The target is small ribosomal subunit protein bS18 from the Parcubacteria group.

Target sequence: MDCYFCQRNIKEVDFKNTEVLKNFISGLGKIRPRRKTNLCAKHQRKFATAVKRARHIGLLSTQTK

Starting antibody Fv, numbered sequentially along each chain: VH: QVQLVQSGAEVKKPGASVKVSCKGSGYGFINQVMHWVRQAPGQRLEWIGEILNFFLFTKYNQKFKGRVTLTVDISASTAYMELSSLRSEDTAVYYCARSPGGNGRILTLDIWGQGTLVTVSS VL: DVVMTQSPLSLPVTPGEPASISCRSSQSLLFSNRRNLLNWYLQKPGQSPQLLIYGASNRASGVPDRFSGSGSGTDFTLKISRVEAEDVGVYYCMQSRQVPDTFGQGTKVEIK

Here is the predicted structure of the unmutated complex.
Amino acid sequence: MDCYFCQRNIKEVDFKNTEVLKNFISGLGKIRPRRKTNLCAKHQRKFATAVKRARHIGLLSTQTK
Amino acid sequence: QVQLVQSGAEVKKPGASVKVSCKGSGYGFINQVMHWVRQAPGQRLEWIGEILNFFLFTKYNQKFKGRVTLTVDISASTAYMELSSLRSEDTAVYYCARSPGGNGRILTLDIWGQGTLVTVSS
Amino acid sequence: DVVMTQSPLSLPVTPGEPASISCRSSQSLLFSNRRNLLNWYLQKPGQSPQLLIYGASNRASGVPDRFSGSGSGTDFTLKISRVEAEDVGVYYCMQSRQVPDTFGQGTKVEIK
Repeated sequence: MDCYFCQRNIKEVDFKNTEVLKNFISGLGKIRPRRKTNLCAKHQRKFATAVKRARHIGLLSTQTK
Repeated sequence: QVQLVQSGAEVKKPGASVKVSCKGSGYGFINQVMHWVRQAPGQRLEWIGEILNFFLFTKYNQKFKGRVTLTVDISASTAYMELSSLRSEDTAVYYCARSPGGNGRILTLDIWGQGTLVTVSS
Repeated sequence: DVVMTQSPLSLPVTPGEPASISCRSSQSLLFSNRRNLLNWYLQKPGQSPQLLIYGASNRASGVPDRFSGSGSGTDFTLKISRVEAEDVGVYYCMQSRQVPDTFGQGTKVEIK
């Protein structure tokens, strides 16, 4: 399945772009499932990695509970 | 029934801004790409930019750099295009058009709004 | 920007006859295995554009089978096997291979 990011040839996910990354996270701090993000498996993994990196360096909060 | 309904015609002076709305109905709004396209009198269609609705990811035609802002109000199923620093050459019909997502289909503009005439005159 | 060039720009036709419109891109529109990011739209007089063909050769839902698209890479063709009065309007090709998306000049099809 080709997602938007495949078709726009977006190969990298900028973990510094926290305003975009926040939309991939639910109110409970969990990364939204693919049925909600409509991403292909490849891009879903890239976004998950970007969220983890952003949290590691303090750009995004970890889950509060 | 799938529809995109745009706000009404606008008359603006040079230097002003305009914000055109595009309300969607009859489909799932959050997994779609909303495109904006304009057509000046007697001219070809011109792509302005797009916004991936729920995620608010945007791409813009560099021709409009710094003058165009695309936004979405998900709860209202409405996309907006704001064009600032208007000039007479911005007089055109402005269309919203959606691309369906997530089915292995390429991006297409399969549903179009009715168009919003923006006239910029002194 | 990818430049899209259509020919002819004006195409008077007799009802019942075939019509053919050419679209050429300045760069290849091939995306992944055999998919071309080239779409065709018809703008009837006084109306918004409507999708006819996507991916160079696929008819959109509800489009009559007298419309067909072909081509790959940089050269594409839209054919109407038998033009009907309702087919008048301006036909545009559009590429989505590279941002910004760009349209051809348009081909005005009219009954002579």

All structures and binding effects described here come from computation, not measurement.

## VL Leu37Trp

Predicted binding after VL Leu37Trp remains comparable to that of the starting antibody, our working design. In CDR-L1, leucine only grazes target Gln7, while tryptophan packs against it. However, VL Phe31 loses its own contact with that glutamine, so gain and loss may cancel.

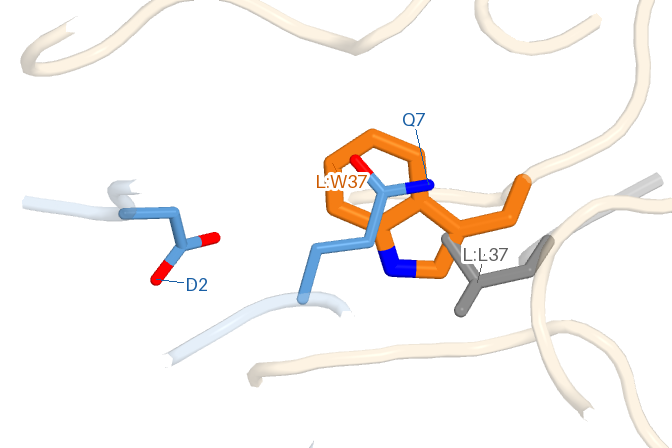
VL Leu37Trp beside target Asp2 and Gln7, with the old side chain gray, the new one orange and target residues blue. Each close-up shows one of several predicted models, with close polar atoms joined by dashes; the text goes by what most predictions agree on, which may be fewer bonds.

## VH Gly102Ser

With VH Gly102Ser, the complex is expected to form about as readily. This CDR-H3 serine rests against target Asn38, which glycine hardly reaches, and VH Ile106 gains packing. The backbone hydrogen bonds from VH Arg105 and Leu107 to target Gln7 disappear, perhaps offsetting the benefit.

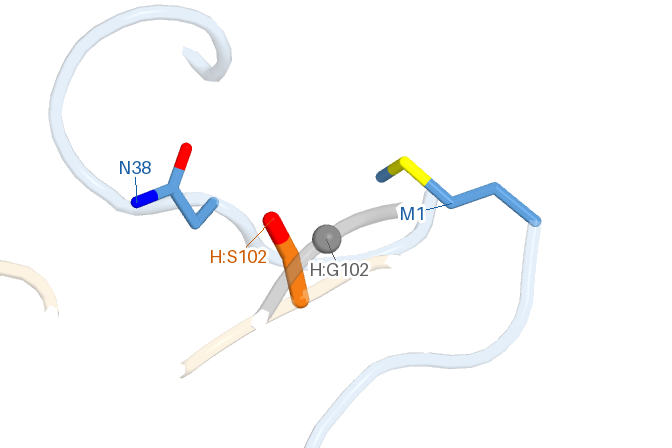
VH Gly102Ser with target Met1 and Asn38.

## VH Ile106Gly

Modelled binding under VH Ile106Gly is preserved. Both residues only brush target Gln7, suggesting that this CDR-H3 side chain contributes little. That glutamine loses its bond to VH Arg105 but gains packing from VL Leu37 and a hydrogen bond from VL Ser96.

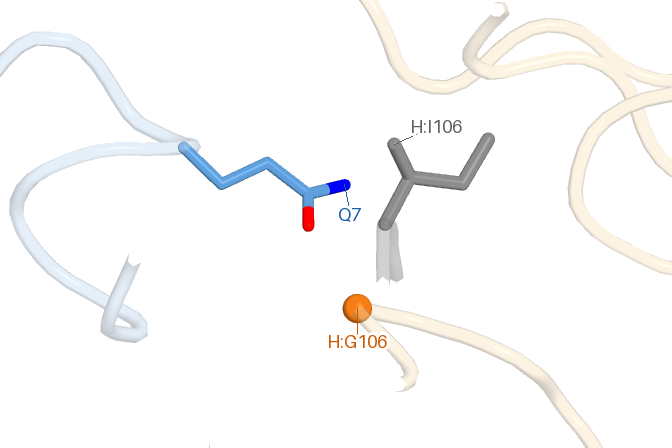
VH Ile106Gly with target Gln7.

## VH Ile106Val

The computed verdict on VH Ile106Val is essentially unchanged binding. Although smaller, valine settles against target Tyr4 and Gln7, where isoleucine only skims the latter. VH Arg105 and Leu107 lose their backbone hydrogen bonds to that glutamine, in what looks like an even trade.

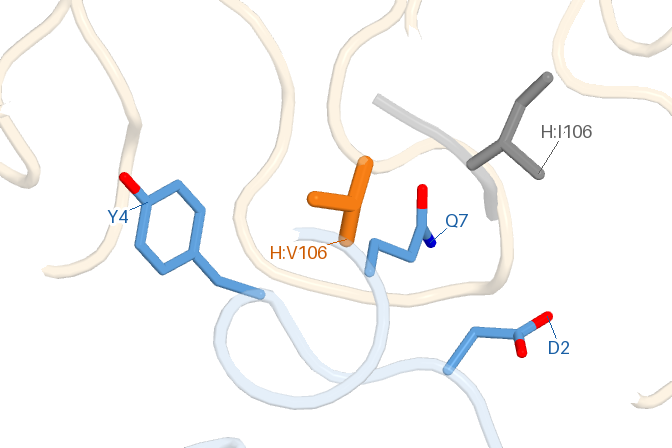
VH Ile106Val with target Asp2, Tyr4 and Gln7, the old binder overlaid on the new pose.

## VH Val33Trp

Predicted binding deteriorates after VH Val33Trp. Either residue at this CDR-H1 position contacts target Tyr4, but in the mutant VH Leu52 comes away from target Tyr4 and Phe5, and VH Arg105 loses its bond to target Gln7. The bulky indole probably crowds the site, costing more than new packing by VH Ile106 returns.

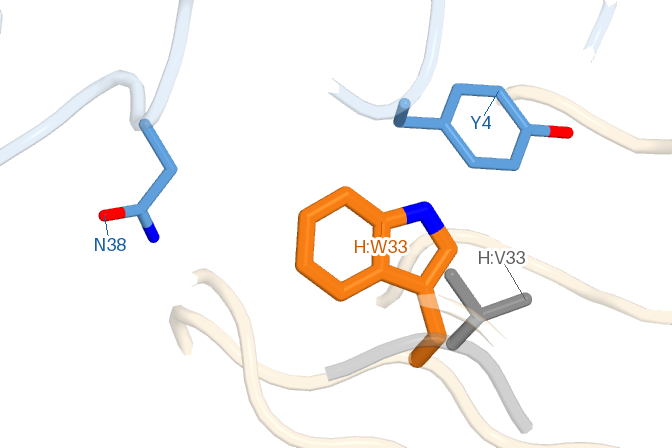
VH Val33Trp with target Tyr4 and Asn38.

## VH Phe55Met

The VH Phe55Met mutant is predicted to form the complex as readily as the working design. In CDR-H2, phenylalanine lies against target Asn23, Phe24 and Thr37. Methionine packs against target Phe5 and Phe24 and keeps the backbone hydrogen bond to Asn23, while VH Leu52 loses touch with Phe5. A flexible hydrophobic chain seems an adequate substitute.

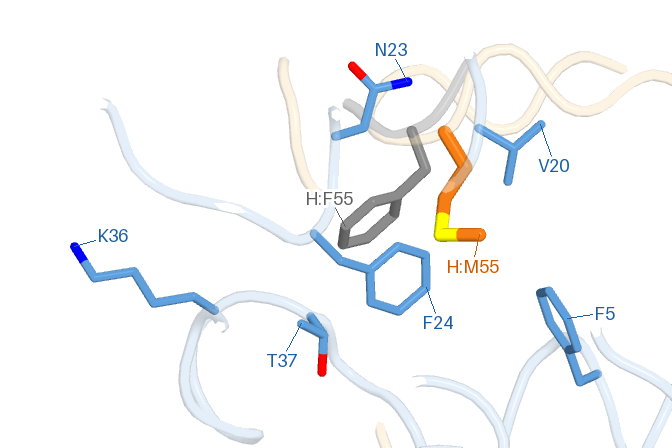
VH Phe55Met with target Phe5, Asn23, Phe24 and Thr37.

## VH Arg105Ser

Binding is expected to hold steady under VH Arg105Ser. The CDR-H3 arginine makes a backbone hydrogen bond to target Gln7, whereas serine has no lasting contact. VL Ser96 also loses its bond to target Arg8. New hydrogen bonds, from VH Phe54 to target Asn23 and VL Ser32 to target Asp2, may compensate.

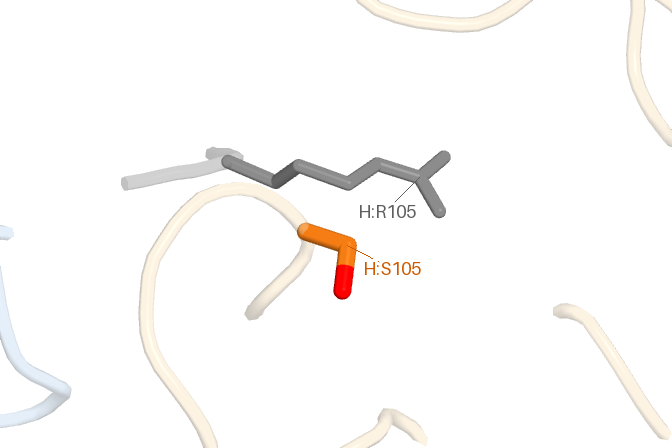
VH Arg105Ser, with no target residue near enough to draw.

## VH Phe57Ser

For VH Phe57Ser, the prediction is little change in binding. The CDR-H2 ring covers target Tyr4 and Ile10, while serine scarcely reaches the latter. VH Phe55 also loses packing against target Asn23 and Thr37. The contacts do not explain why these losses are tolerated.

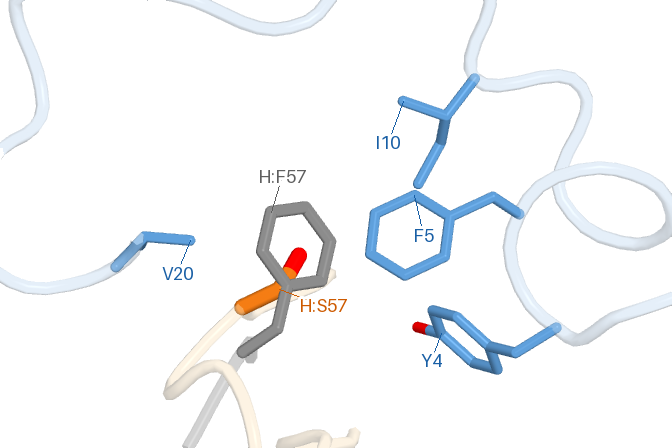
VH Phe57Ser with target Tyr4, Phe5, Ile10 and Val20.

## VL Arg35Tyr

Computed binding after VL Arg35Tyr stays comparable. A salt bridge from CDR-L1 to target Asp2 gives way to glancing contact with target Met1 and Asp2. The charge pair may be worth little, as often happens when water competes for both partners.

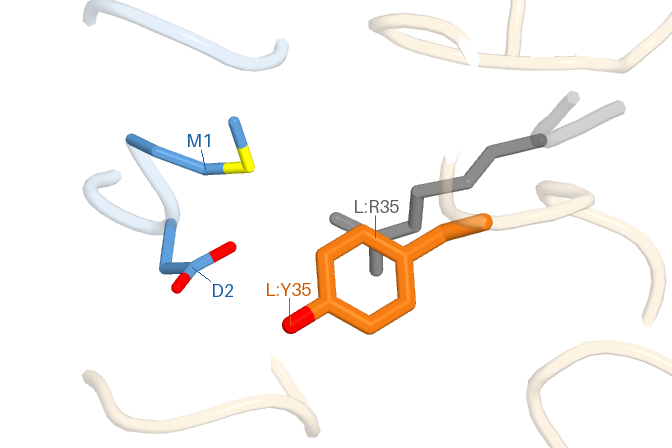
VL Arg35Tyr with target Met1 and Asp2.

## VH Gly104Ala

With VH Gly104Ala, the modelled complex forms about as readily. The CDR-H3 glycine grazes target Met1 and Asp2, and alanine makes no stable contact. VH Ile106 gains packing against target Cys3, Tyr4 and Gln7, possibly balancing the lost backbone hydrogen bonds from VH Arg105 and Leu107 to that glutamine.

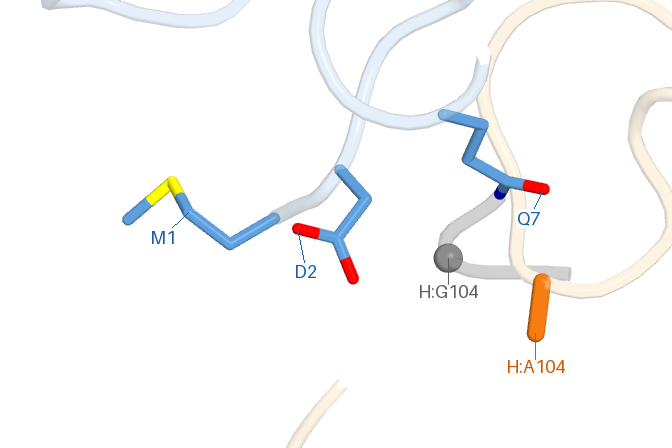
VH Gly104Ala with target Met1, Asp2 and Gln7.

## VH Phe55Trp

Predicted binding under VH Phe55Trp is preserved. Tryptophan reproduces phenylalanine's packing against target Asn23, Phe24 and Thr37, along with its backbone hydrogen bond. Together with the methionine mutant, this suggests that the site accepts large hydrophobic side chains of various shapes.

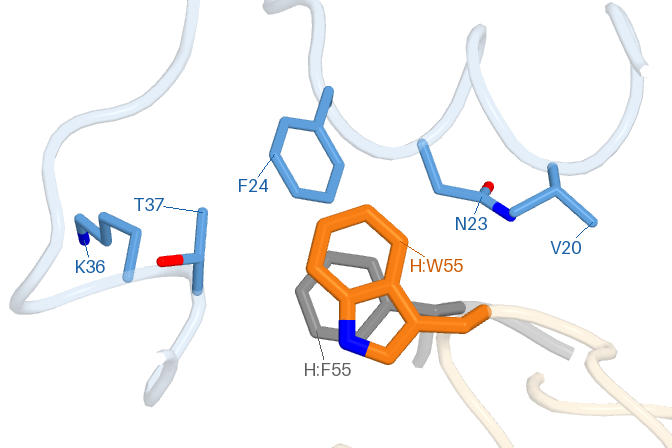
VH Phe55Trp with target Asn23, Phe24 and Thr37.

## VH Asn103Arg

The computed verdict on VH Asn103Arg is improved binding. Asparagine in this part of CDR-H3 only brushes target Met1. Arginine lies along target Met1, Asn38 and Leu39 and hydrogen bonds to the backbone of target Arg34. Its reach apparently outweighs any repulsion from that nearby positive charge. This mutant replaces the starting antibody as the working design.

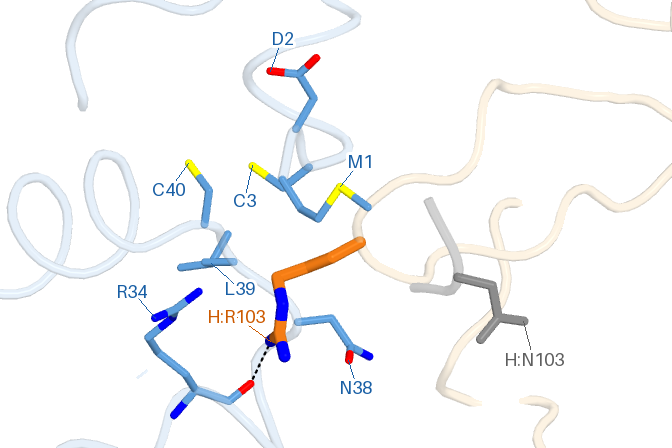
VH Asn103Arg with target Met1, Arg34, Asn38 and Leu39, the old binder overlaid on the new pose.

## VH Glu50Asp

Predicted binding weakens after VH Glu50Asp. In CDR-H2, aspartate keeps glutamate's hydrogen bond and packing with target Tyr4 and its salt bridge with target Arg8. That arginine gains contact with VH Lys59 but loses its backbone hydrogen bond with VL Ser96, so reaching the shorter acid may leave it less well placed.

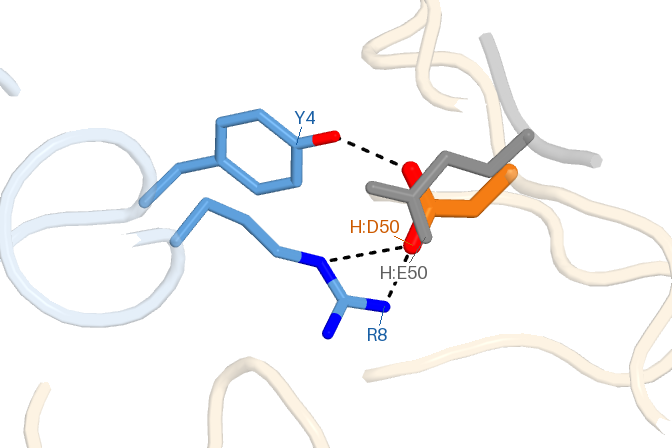
VH Glu50Asp with target Tyr4 and Arg8.

## VH Gly102Ser beside Arg103

When VH Gly102Ser is made in the current working design, the complex is expected to form less readily. Glycine's faint contact with target Asn38 vanishes, and VH Arg103 loses its hydrogen bond to target Arg34 and its packing against target Asn38 and Leu39. The mutation was neutral earlier, so glycine's flexibility may matter only when there is an arginine to position next door.

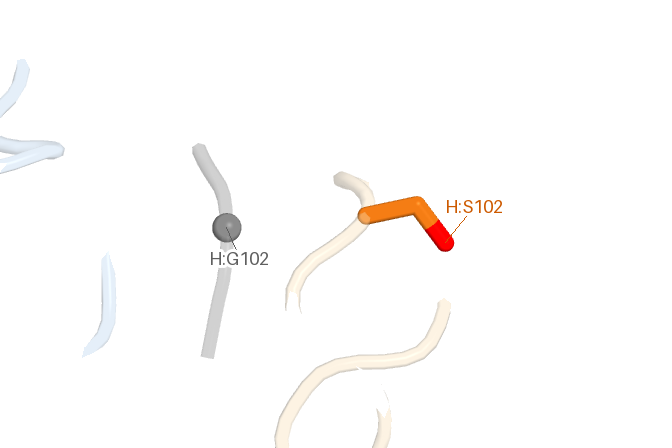
VH Gly102Ser, the old binder overlaid on the new pose, with no target residue near enough to draw.

## VH Gly101Leu

Modelled binding under VH Gly101Leu is improved. Glycine hardly touches target Asn38, while leucine extends from CDR-H3 to pack against it. The added surface contact plausibly outweighs the lost backbone hydrogen bond between VH Arg105 and target Gln7. The mutation joins VH Asn103Arg in the working design.

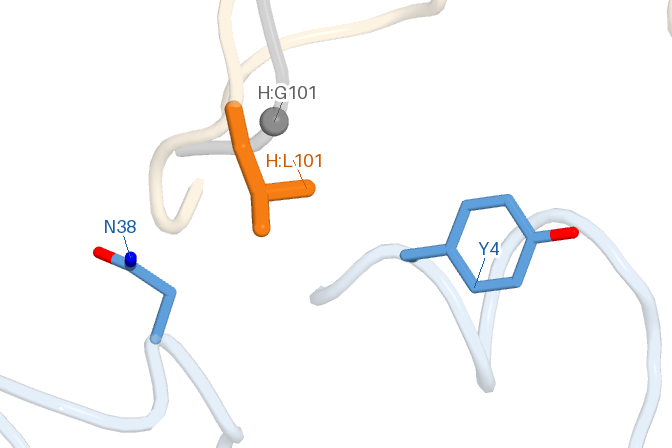
VH Gly101Leu with target Tyr4 and Asn38.

## VH Phe57Val

For VH Phe57Val, the prediction is greatly reduced binding. Phenylalanine now sits against target Tyr4, Phe5 and Ile10, whereas valine only skims these and target Val20. VH Phe54 also loses contact with target Lys36. Lost hydrophobic packing is a likely cause, but serine was tolerated earlier: either the ring matters more in this design, or branched valine fits particularly poorly.

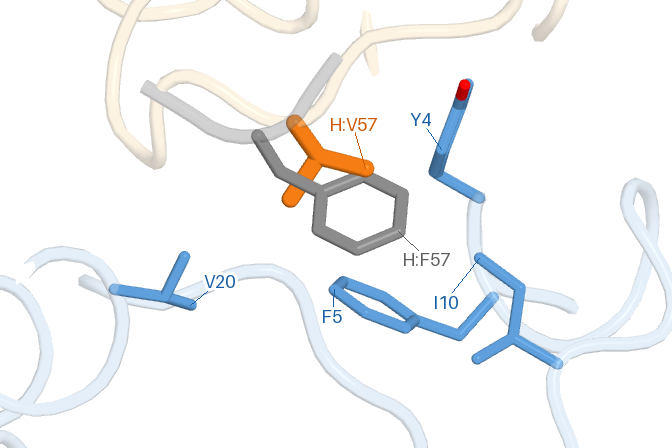
VH Phe57Val with target Tyr4, Phe5, Ile10 and Val20.

## VH Gly104Asn

Computed binding after VH Gly104Asn remains comparable. Glycine now shares a backbone-to-backbone hydrogen bond with target Asp2, while asparagine has no persistent contact. VL Ser96 also loses its bond to target Arg8. The contacts leave the neutral result unexplained.

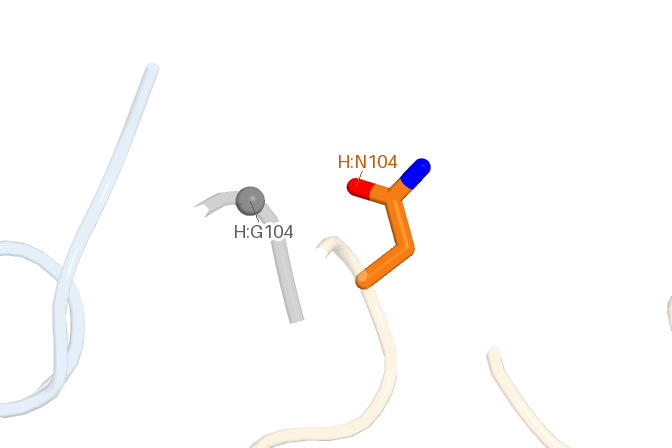
VH Gly104Asn, the old binder overlaid on the new pose, with no target residue near enough to draw.

## VH Phe54Val

With VH Phe54Val, the complex is predicted to form less readily. The CDR-H2 ring rests against target Arg32, Lys36 and Thr37, but valine merely grazes target Asn23 and Lys36. It is probably too short to cover the long arginine and lysine side chains, and new packing between VH Phe55 and target Asn23 does not appear to compensate.

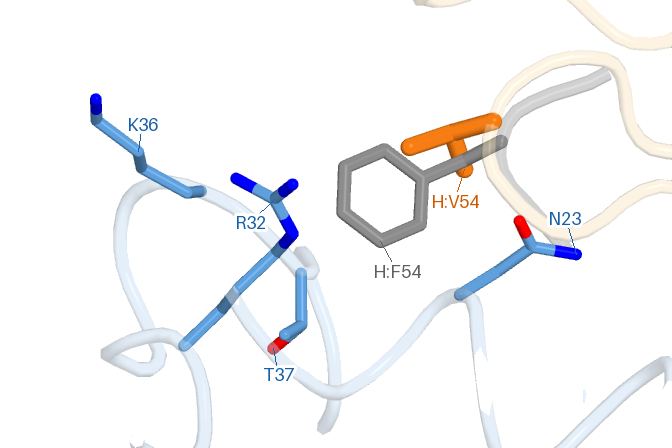
VH Phe54Val with target Asn23, Arg32, Lys36 and Thr37.

## What the predictions favor

The best design carries VH Gly101Leu/Asn103Arg. It is predicted to bind far better than the starting antibody, with moderate confidence in the modelled interface.

Final sequence: VH: QVQLVQSGAEVKKPGASVKVSCKGSGYGFINQVMHWVRQAPGQRLEWIGEILNFFLFTKYNQKFKGRVTLTVDISASTAYMELSSLRSEDTAVYYCARSPLGRGRILTLDIWGQGTLVTVSS VL: DVVMTQSPLSLPVTPGEPASISCRSSQSLLFSNRRNLLNWYLQKPGQSPQLLIYGASNRASGVPDRFSGSGSGTDFTLKISRVEAEDVGVYYCMQSRQVPDTFGQGTKVEIK

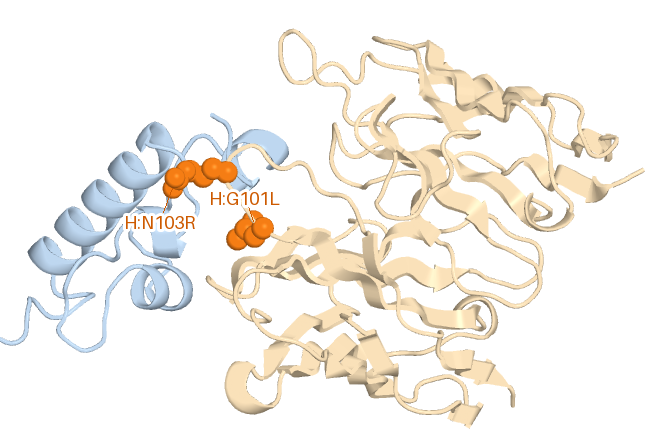
The final complex, with the target pale blue, the binder pale orange and the side chains of VH Gly101Leu/Asn103Arg as orange spheres.

Much of the modelled interface surrounds the target helix bearing Tyr4, Phe5, Gln7 and Arg8. VH Val33, Leu52, Phe57 and Leu107 and VL Phe31, Leu37 and Val99 supply hydrophobic packing. VL Ser96 adds hydrogen bonds, and the acids VH Glu50 and VL Asp101 pair with target Arg8.

Toward the target loop holding Asn38 and Leu39, the predictions favor side chains with reach: leucine at VH 101 and arginine at VH 103, with glycine between them. They also favor keeping phenylalanine at VH 54 and 57, while phenylalanine, methionine and tryptophan serve similarly at VH 55 in the starting antibody. The mutations tried at VH 104 to 106 and VL 35 and 37 make little predicted difference.

The changes to avoid are tryptophan at VH 33, the shorter acid at VH 50, valine at VH 54 or 57, and serine at VH 102 once VH Arg103 is in place.